# Designing a minibinder for a cytochrome c domain-containing protein

The target is a cytochrome c domain-containing protein from Acidobacteriota, possibly one domain of a longer chain.

Target sequence: MRAAFTVLLCLVSMSIAQNYEYKPDPNWRAPDSAVSRPNPLASRPEATPGGKKLFLRNCVECHGQEGTGVVKKHAADLQLPAVQQQTDGILFWKITNGNPDRGMPSFSKLPDLQRWQIVLFLRTLPFQSSGSK

Starting binder, 70 residues: QNSGIFLFFGEDMTKEEILEAFKAFMLELRKIEESTPEQDQQYLEFLKALSKLPPDEVYRAMDEVDRAAA

In silico complex, binder last:
């Protein structure tokens, strides 16, 4: 006769990602020349552990050790498909140039191979799509 | 080839020599926008060699590069 109470257990896993306040900047767009730029380290998975170390050294303060984004820093959750679907060239361009007005500094002072190596690590984050490899 | 580092004149290198060569190499990479294929290969050989060294010393070398480039 009455079974409506079970619906209340459909709480979407309300463990809100720490980055839910992040608002993408539609004007932060890589140029076409960056979109197709290949990662020179893409075929060298042995470079990935060093990419993790570089991430922890340069990115963790804002993005957290798992890349989920620290809310108080307004940093993107790098595990999201919206980030992971961007090309290596886009991610490299965003690391290089940053978006300083929105709190992401430029990392153009890092050697380019270190920025590429960070991109390798970003692909290992837990929600990585397998579509390219 | 016996070393993980290309053509530092064919000699086995000490830890200190590897770290000094790495710092010099990284400082050169900081001066350019895009590494060459030869520099890409050299970098990978450095990464292999560095993976065998104490991590705290590798981090210190990277800090020294950052400071010298600032």
């Amino acid at each position: 006769m009455r079974a409506a109470f079970t619906v209340l257990l459909c709480l979407v896993s309300m463990s809100i990602a720490q980055n839910y306040e992040y608002k993408p900047d539609p004007n932060w767009r890589a140029p076409d020349s960056a979109v197709s730029r290949p990662n020179p380290l893409a075929s060298r998975p042995e470079a990935t552990p060093g990419g993790k170390k570089l991430f922890l050294r340069n990115c963790v303060e804002c993005h957290g050790q798992e890349g989920t984004g620290v809310v108080k820093k307004h940093a993107a959750d790098l595990q999201l498909p919206a980030v992971q679907q961007q090309t290596d060239g886009i991610l490299f361009w965003k690391i290089t140039n940053g978006n300083p007005d929105r709190g992401m500094p430029s990392f153009s002072k890092l050697p380019d191979l270190q920025r590429w190596q960070i991109v390798l690590f970003l692909r290992t984050l837990p929600f990585q799509s397998s579509g390219s490899k | 080839q016996n070393s993980g580092i290309f053509l530092f004149f064919g000699e086995d290198m000490t830890k200190e020599e590897i770290l000094e060569a790495f710092k010099a190499f990284m400082l050169e990479l900081r001066k350019i926008e895009e590494s060459t294929p030869e520099q890409d290969q050299q970098y990978l050989e450095f990464l292999k060699a560095l993976s065998k060294l104490p991590p705290d010393e590798v981090y210190r070398a990277m800090d020294e590069v950052d400071r010298a480039a600032a």

The site spans loops and helices in two stretches of the target, Arg37 to Arg57 and Lys109 to Gln117. All structures and binding effects here are computed, not measured.

Each design makes substitutions in the template, meaning the best binder so far. They carry forward only when that design becomes the new template.

## The binder's loop and surrounding helices

Is p.Glu34Asp in the loop with p.Tyr59Trp in helix 3 worth making? The starting binder cannot be placed reliably on the target, so its residues have no known partners. No gain is expected: predicted binding stays about the same, and the placement remains uncertain.

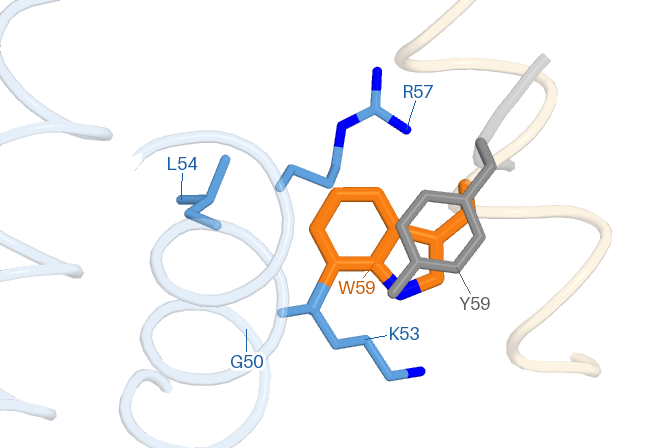
Binder p.Tyr59Trp near target Lys53, Leu54 and Arg57, with the old side chain gray, the new one orange and target residues blue. Each close-up shows one of several predicted models, with close polar atoms joined by dashes; the discussion ignores those that don't recur across predictions.

How does a design with p.Glu33Phe in the loop and p.Leu47Phe in helix 2 compare with the template? It is predicted to bind more weakly. Neither binder has a dependable pose, so contacts cannot explain why.

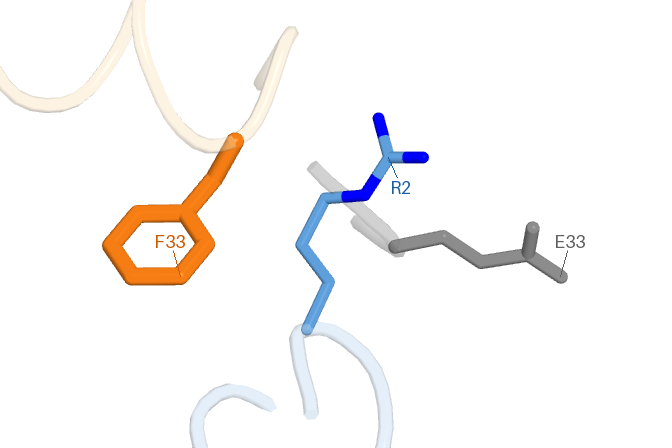
Binder p.Glu33Phe near target Arg2, with the old binder overlaid on the new pose.

Should p.Glu34Val in the loop with p.Asp66Glu in helix 3 get priority? No, predicted binding falls. One substitution removes a charge and the other lengthens an acidic side chain, but their effects cannot be separated.

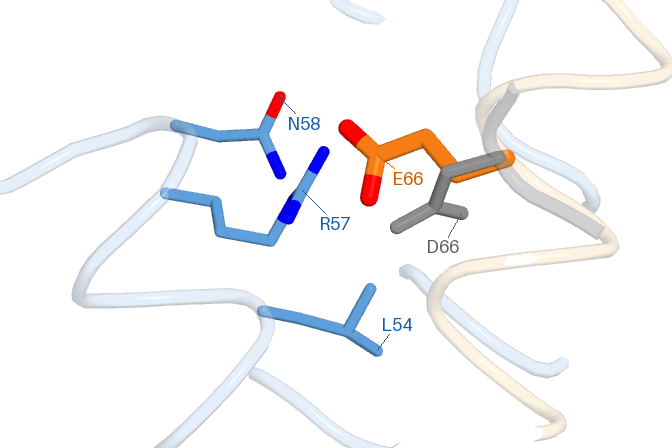
Binder p.Asp66Glu near target Leu54, Arg57 and Asn58, with the old binder overlaid on the new pose.

Does the loop charge reversal p.Glu33Lys make the design bind less well? No, it is predicted to bind about as well, still without a settled pose.

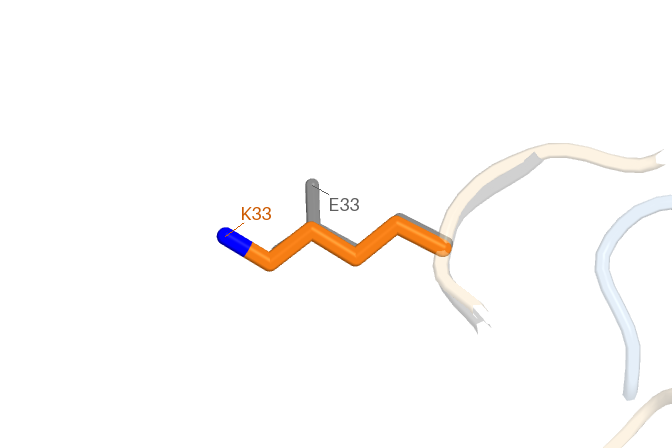
Binder p.Glu33Lys, with no target residue close enough to draw.

Is p.Asp63Glu in helix 3 worthwhile? Probably not; binding is predicted to fall. The charge is unchanged, which suggests that side-chain length matters, though no reliable contacts confirm this.

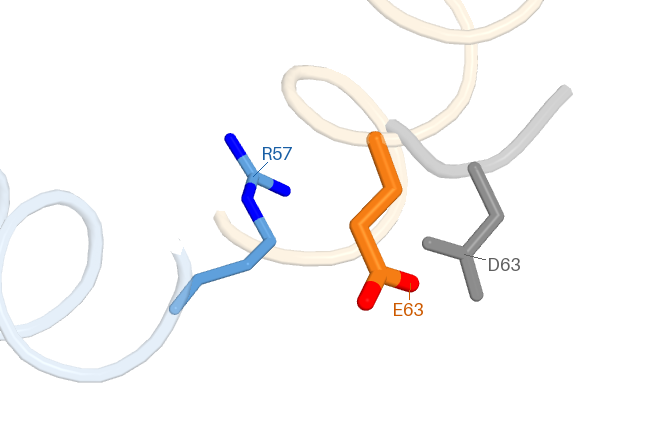
Binder p.Asp63Glu near target Arg57.

What does p.Arg30Pro in helix 1 do to binding? It weakens predicted binding. Proline lacks the backbone hydrogen-bond donor a helix uses, so distortion is a plausible cause, as is losing arginine's side chain. The pose remains unresolved.

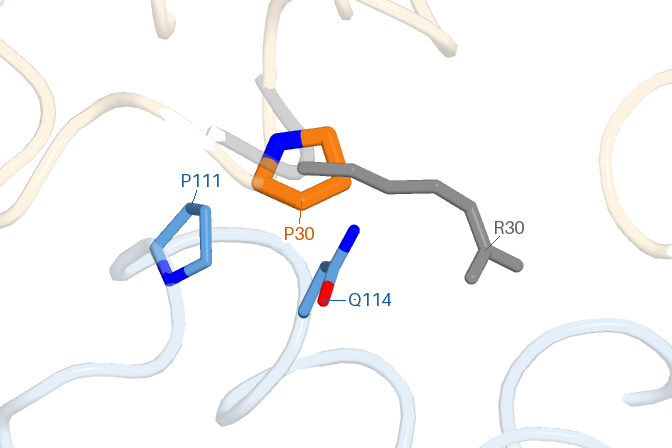
Binder p.Arg30Pro near target Pro111 and Gln114, with the old binder overlaid on the new pose.

## Helix 1 and the first turns of helix 3

Should p.Glu28Gly in helix 1 with p.Tyr59Asp in helix 3 be a priority? Neither old residue has an established partner. Yes, predicted binding rises greatly, and this design becomes the template. The binder now has a defined pose, in which its Asp59 forms a salt bridge with target Lys53 and its Gly28 makes no lasting target contact. An acid plausibly suits this basic patch, but either substitution could drive the gain.

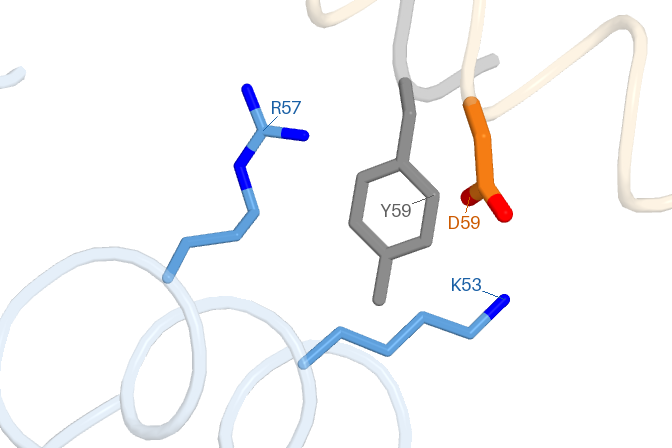
Binder p.Tyr59Asp near target Lys53 and Arg57.

Does p.Pro55Glu, replacing a helix 3 residue with no consistent target contact, reduce binding? No, the design is predicted to bind better and becomes the template. Binder Glu55 lies against target Lys53 and forms a second salt bridge to it. That charge pairing probably helps, and removing proline may also affect the helix.

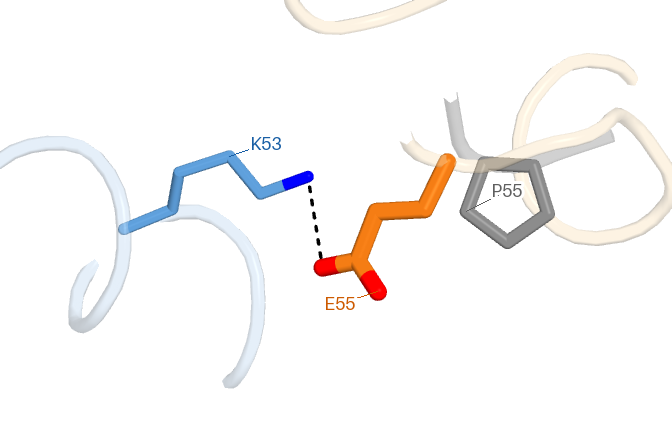
Binder p.Pro55Glu near target Lys53.

Is p.Asp59Trp worth making, given the aspartate's salt bridge to target Lys53? Not for binding; little change is expected, and the template keeps Asp59. The tryptophan rests against target Lys53, Leu54 and Arg57. Its broad ring may offset the lost bridge, particularly with binder Glu55 available to pair with the lysine.

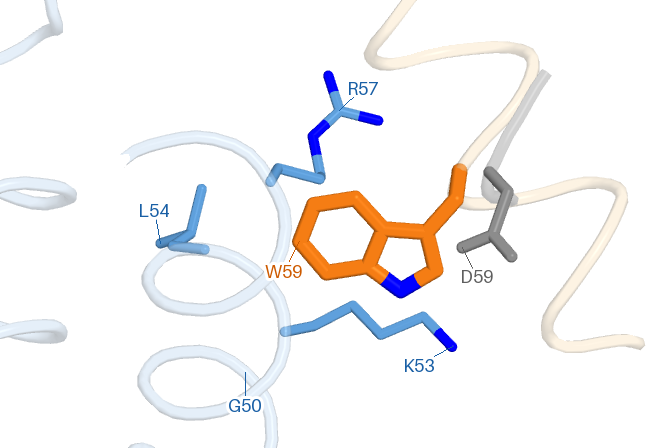
Binder p.Asp59Trp near target Gly50, Lys53, Leu54 and Arg57.

## The loop, helix 2 and the end of helix 3

How does a design with p.Glu34Arg and p.Tyr43Thr bind? In the template, Glu34 forms a salt bridge with target Arg37, while helix 2's Tyr43 lies against target Leu113 and Gln117 and hydrogen-bonds to the latter. Predicted binding is far weaker, and the pose becomes unreliable. Charge repulsion and loss of the aromatic ring could each contribute.

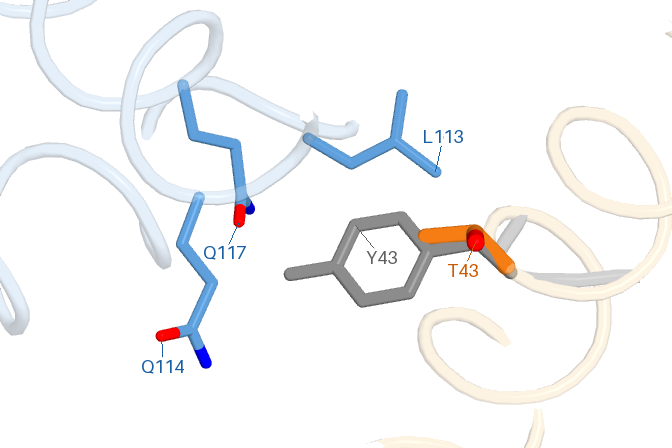
Binder p.Tyr43Thr, overlaid on the earlier pose, near target Leu113, Gln114 and Gln117.

Do the loop substitutions p.Glu34Gly and p.Ser35Gln deserve priority? The glutamate pairs with target Arg37; the serine touches target Leu113 and makes backbone and side-chain hydrogen bonds with target Asp112. No, predicted binding falls sharply. Binder Gly34 has no stable partner, while Gln35 meets target Pro111 and hydrogen-bonds to the target's Asp112 backbone. Binder Tyr43 gains contact with target Gln114, but binder Arg30 loses target Lys109 and Pro111, and binder Leu44 loses target Leu41. The altered loop may reseat the binder.

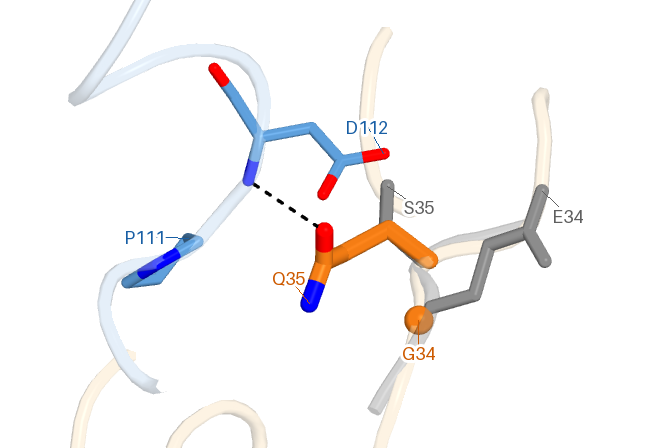
Binder p.Ser35Gln and p.Glu34Gly near target Pro111 and Asp112, with the old binder overlaid on the new pose.

Does a design with p.Asp40Phe and p.Asp66Lys bind less well? Binder Asp40, in helix 2, only grazes target Pro40 and Leu113, while binder Asp66 forms a salt bridge with target Arg57. Yes, it is predicted to bind far less well, with no trustworthy pose. Lysine may repel the arginine, and phenylalanine may be too bulky.

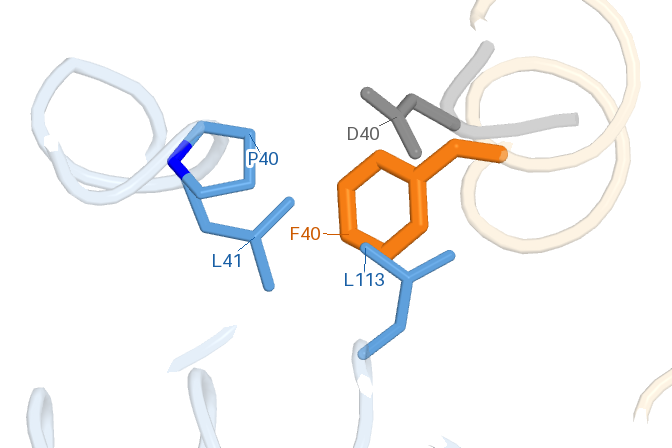
Binder p.Asp40Phe, overlaid on the earlier pose, near target Pro40, Leu41 and Leu113.

Is p.Asp40Leu with p.Gln41Glu worthwhile in helix 2? The aspartate brushes target Pro40 and Leu113, and the glutamine just reaches target Arg44. Probably, yes: a gain is predicted, and this design becomes the template. Binder Leu40 nestles against target Pro40, Leu41 and Leu113, and binder Glu41 forms a salt bridge with target Arg44. Binder Met62 also gains contact with target Arg57, while binder Leu44 loses target Leu41. Both new side chains appear to match their surroundings, though neither is tested alone.

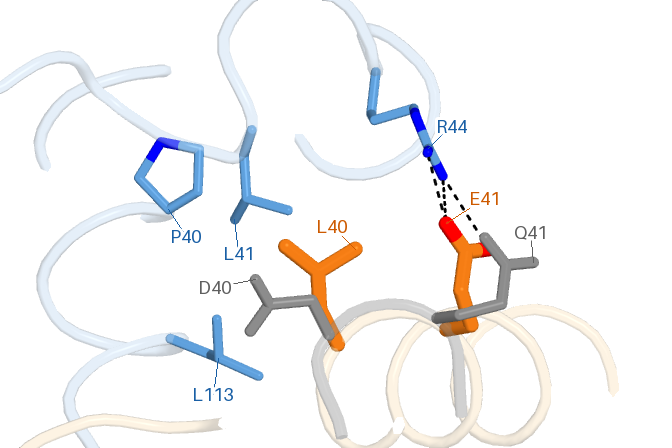
Binder p.Asp40Leu and p.Gln41Glu near target Pro40, Leu41, Arg44 and Leu113.

How does p.Glu34Asp with p.Leu44Arg compare with the template? The glutamate bridges to target Arg37, and the helix 2 leucine leans on target Arg44. Modelled binding is much weaker, and the binder's placement becomes uncertain. Aspartate may fall short of its partner, while the new arginine would face another positive charge.

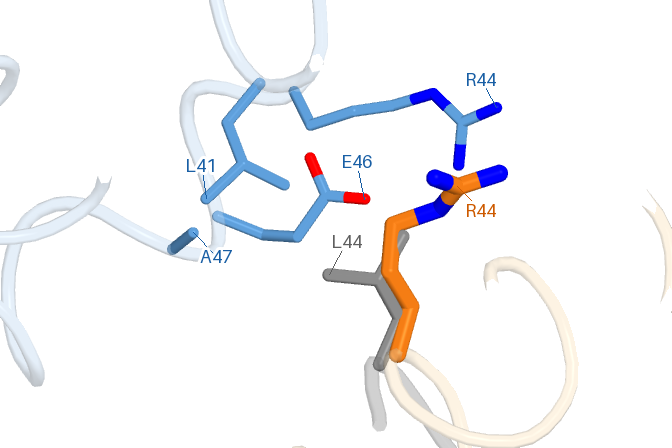
Binder p.Leu44Arg, overlaid on the earlier pose, near target Leu41, Arg44, Glu46 and Ala47.

Should p.Ser35Arg with p.Asp66Asn be prioritized? The serine engages target Asp112 and Leu113, and the aspartate pairs with target Arg57. No, predicted binding drops steeply. Binder Arg35 trades serine's contacts for a salt bridge to target Asp112, and binder Asn66 merely skims target Lys109, Leu110, Pro111 and Gln114. Binder Asp59 now touches and bridges to target Arg57, but binder Met26, Leu29 and Arg30 lose contacts with target Gln114, Pro111 and Lys109, respectively. The new charge pairs apparently cannot compensate for a shifted interface.

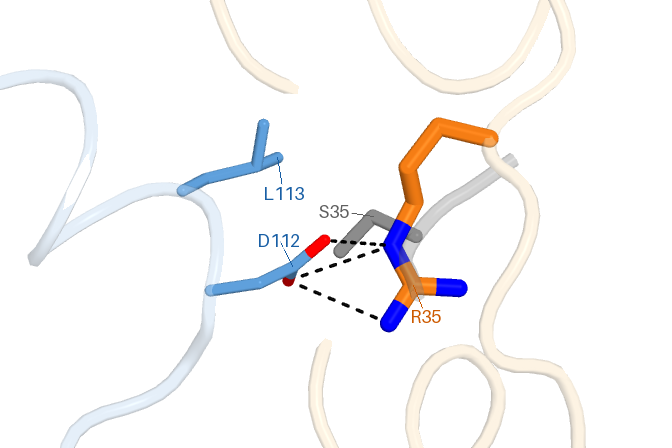
Binder p.Ser35Arg near target Asp112 and Leu113.

## The ends of helices 1 and 3

Does p.Leu29Ile with p.Asp66Asn weaken binding? The leucine rests on target Pro111, and the aspartate bridges to target Arg57. Yes, a large loss is predicted. Binder Ile29 keeps its proline contact, but Asn66 hardly reaches the arginine, and binder Arg30 releases target Lys109 and Pro111. The missing charge may be responsible, or isoleucine's branching near the backbone may disturb helix 1.

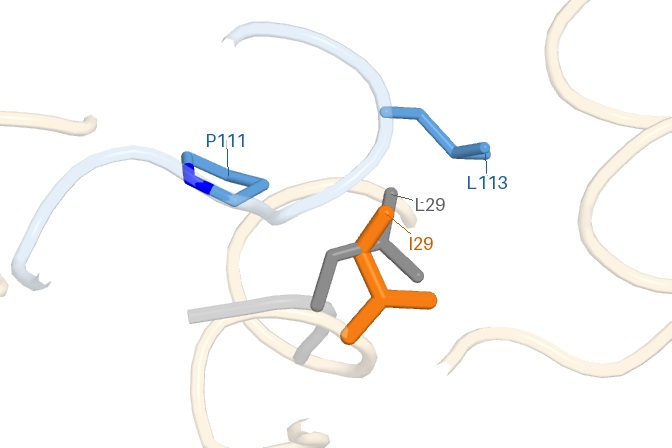
Binder p.Leu29Ile near target Pro111 and Leu113.

Is p.Arg30Asn with p.Asp63Glu worth making? The arginine hydrogen-bonds to the target's Lys109 backbone and lies against target Pro111; the aspartate forms a salt bridge with target Arg57. Probably not; binding is predicted to fall greatly, and no clear pose remains. Asparagine may lack arginine's reach, and p.Asp63Glu alone is already unfavorable in the starting binder, so both may contribute.

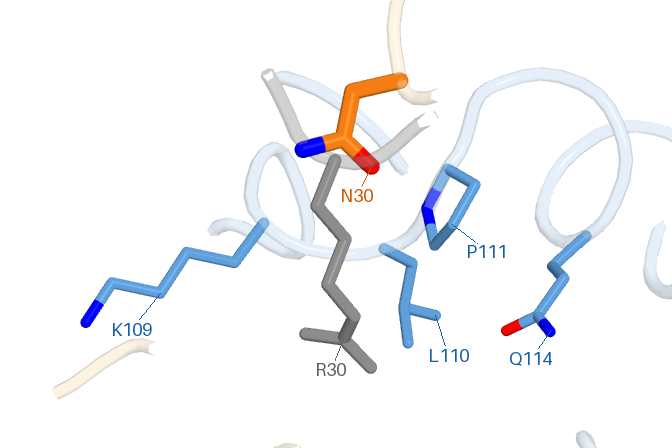
Binder p.Arg30Asn near target Lys109, Leu110, Pro111 and Gln114.

## The whole interface

The best design carries p.Glu28Gly, p.Asp40Leu, p.Gln41Glu, p.Pro55Glu and p.Tyr59Asp. It has a confidently modelled interface and is predicted to bind far better than the starting binder.

Final sequence: QNSGIFLFFGEDMTKEEILEAFKAFMLGLRKIEESTPEQLEQYLEFLKALSKLPEDEVDRAMDEVDRAAA

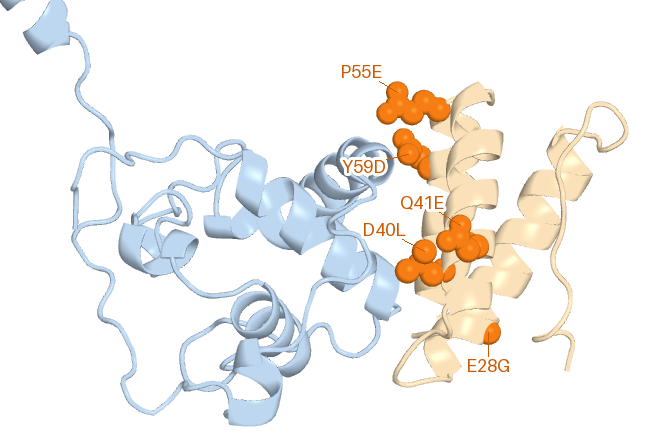
The final complex, with the target pale blue, the binder pale orange and side chains that differ from the start as orange spheres.

The predictions favor acids facing the target's basic residues: binder Glu34 at target Arg37, Glu41 at target Arg44, Glu55 and Asp59 at target Lys53, and Asp63 and Asp66 at target Arg57. With Glu55 present, binder position 59 also accepts tryptophan.

They also favor nonpolar packing, with binder Met26 and Leu29 on target Pro111, and binder Leu40 and Tyr43 around target Leu113. Binder Leu44, Leu47 and Met62 cover target Arg44, Ala47 and Arg57, respectively. Hydrogen bonds come from the binder's long Arg30, small Ser35 and aromatic Tyr43.

The predictions argue against proline at binder position 30 and glutamate at 63. Less certainly, because these substitutions come in pairs, they disfavor replacing binder Glu34 or Tyr43, enlarging its Ser35, removing the negative charge at 66, or putting a positive charge at 44.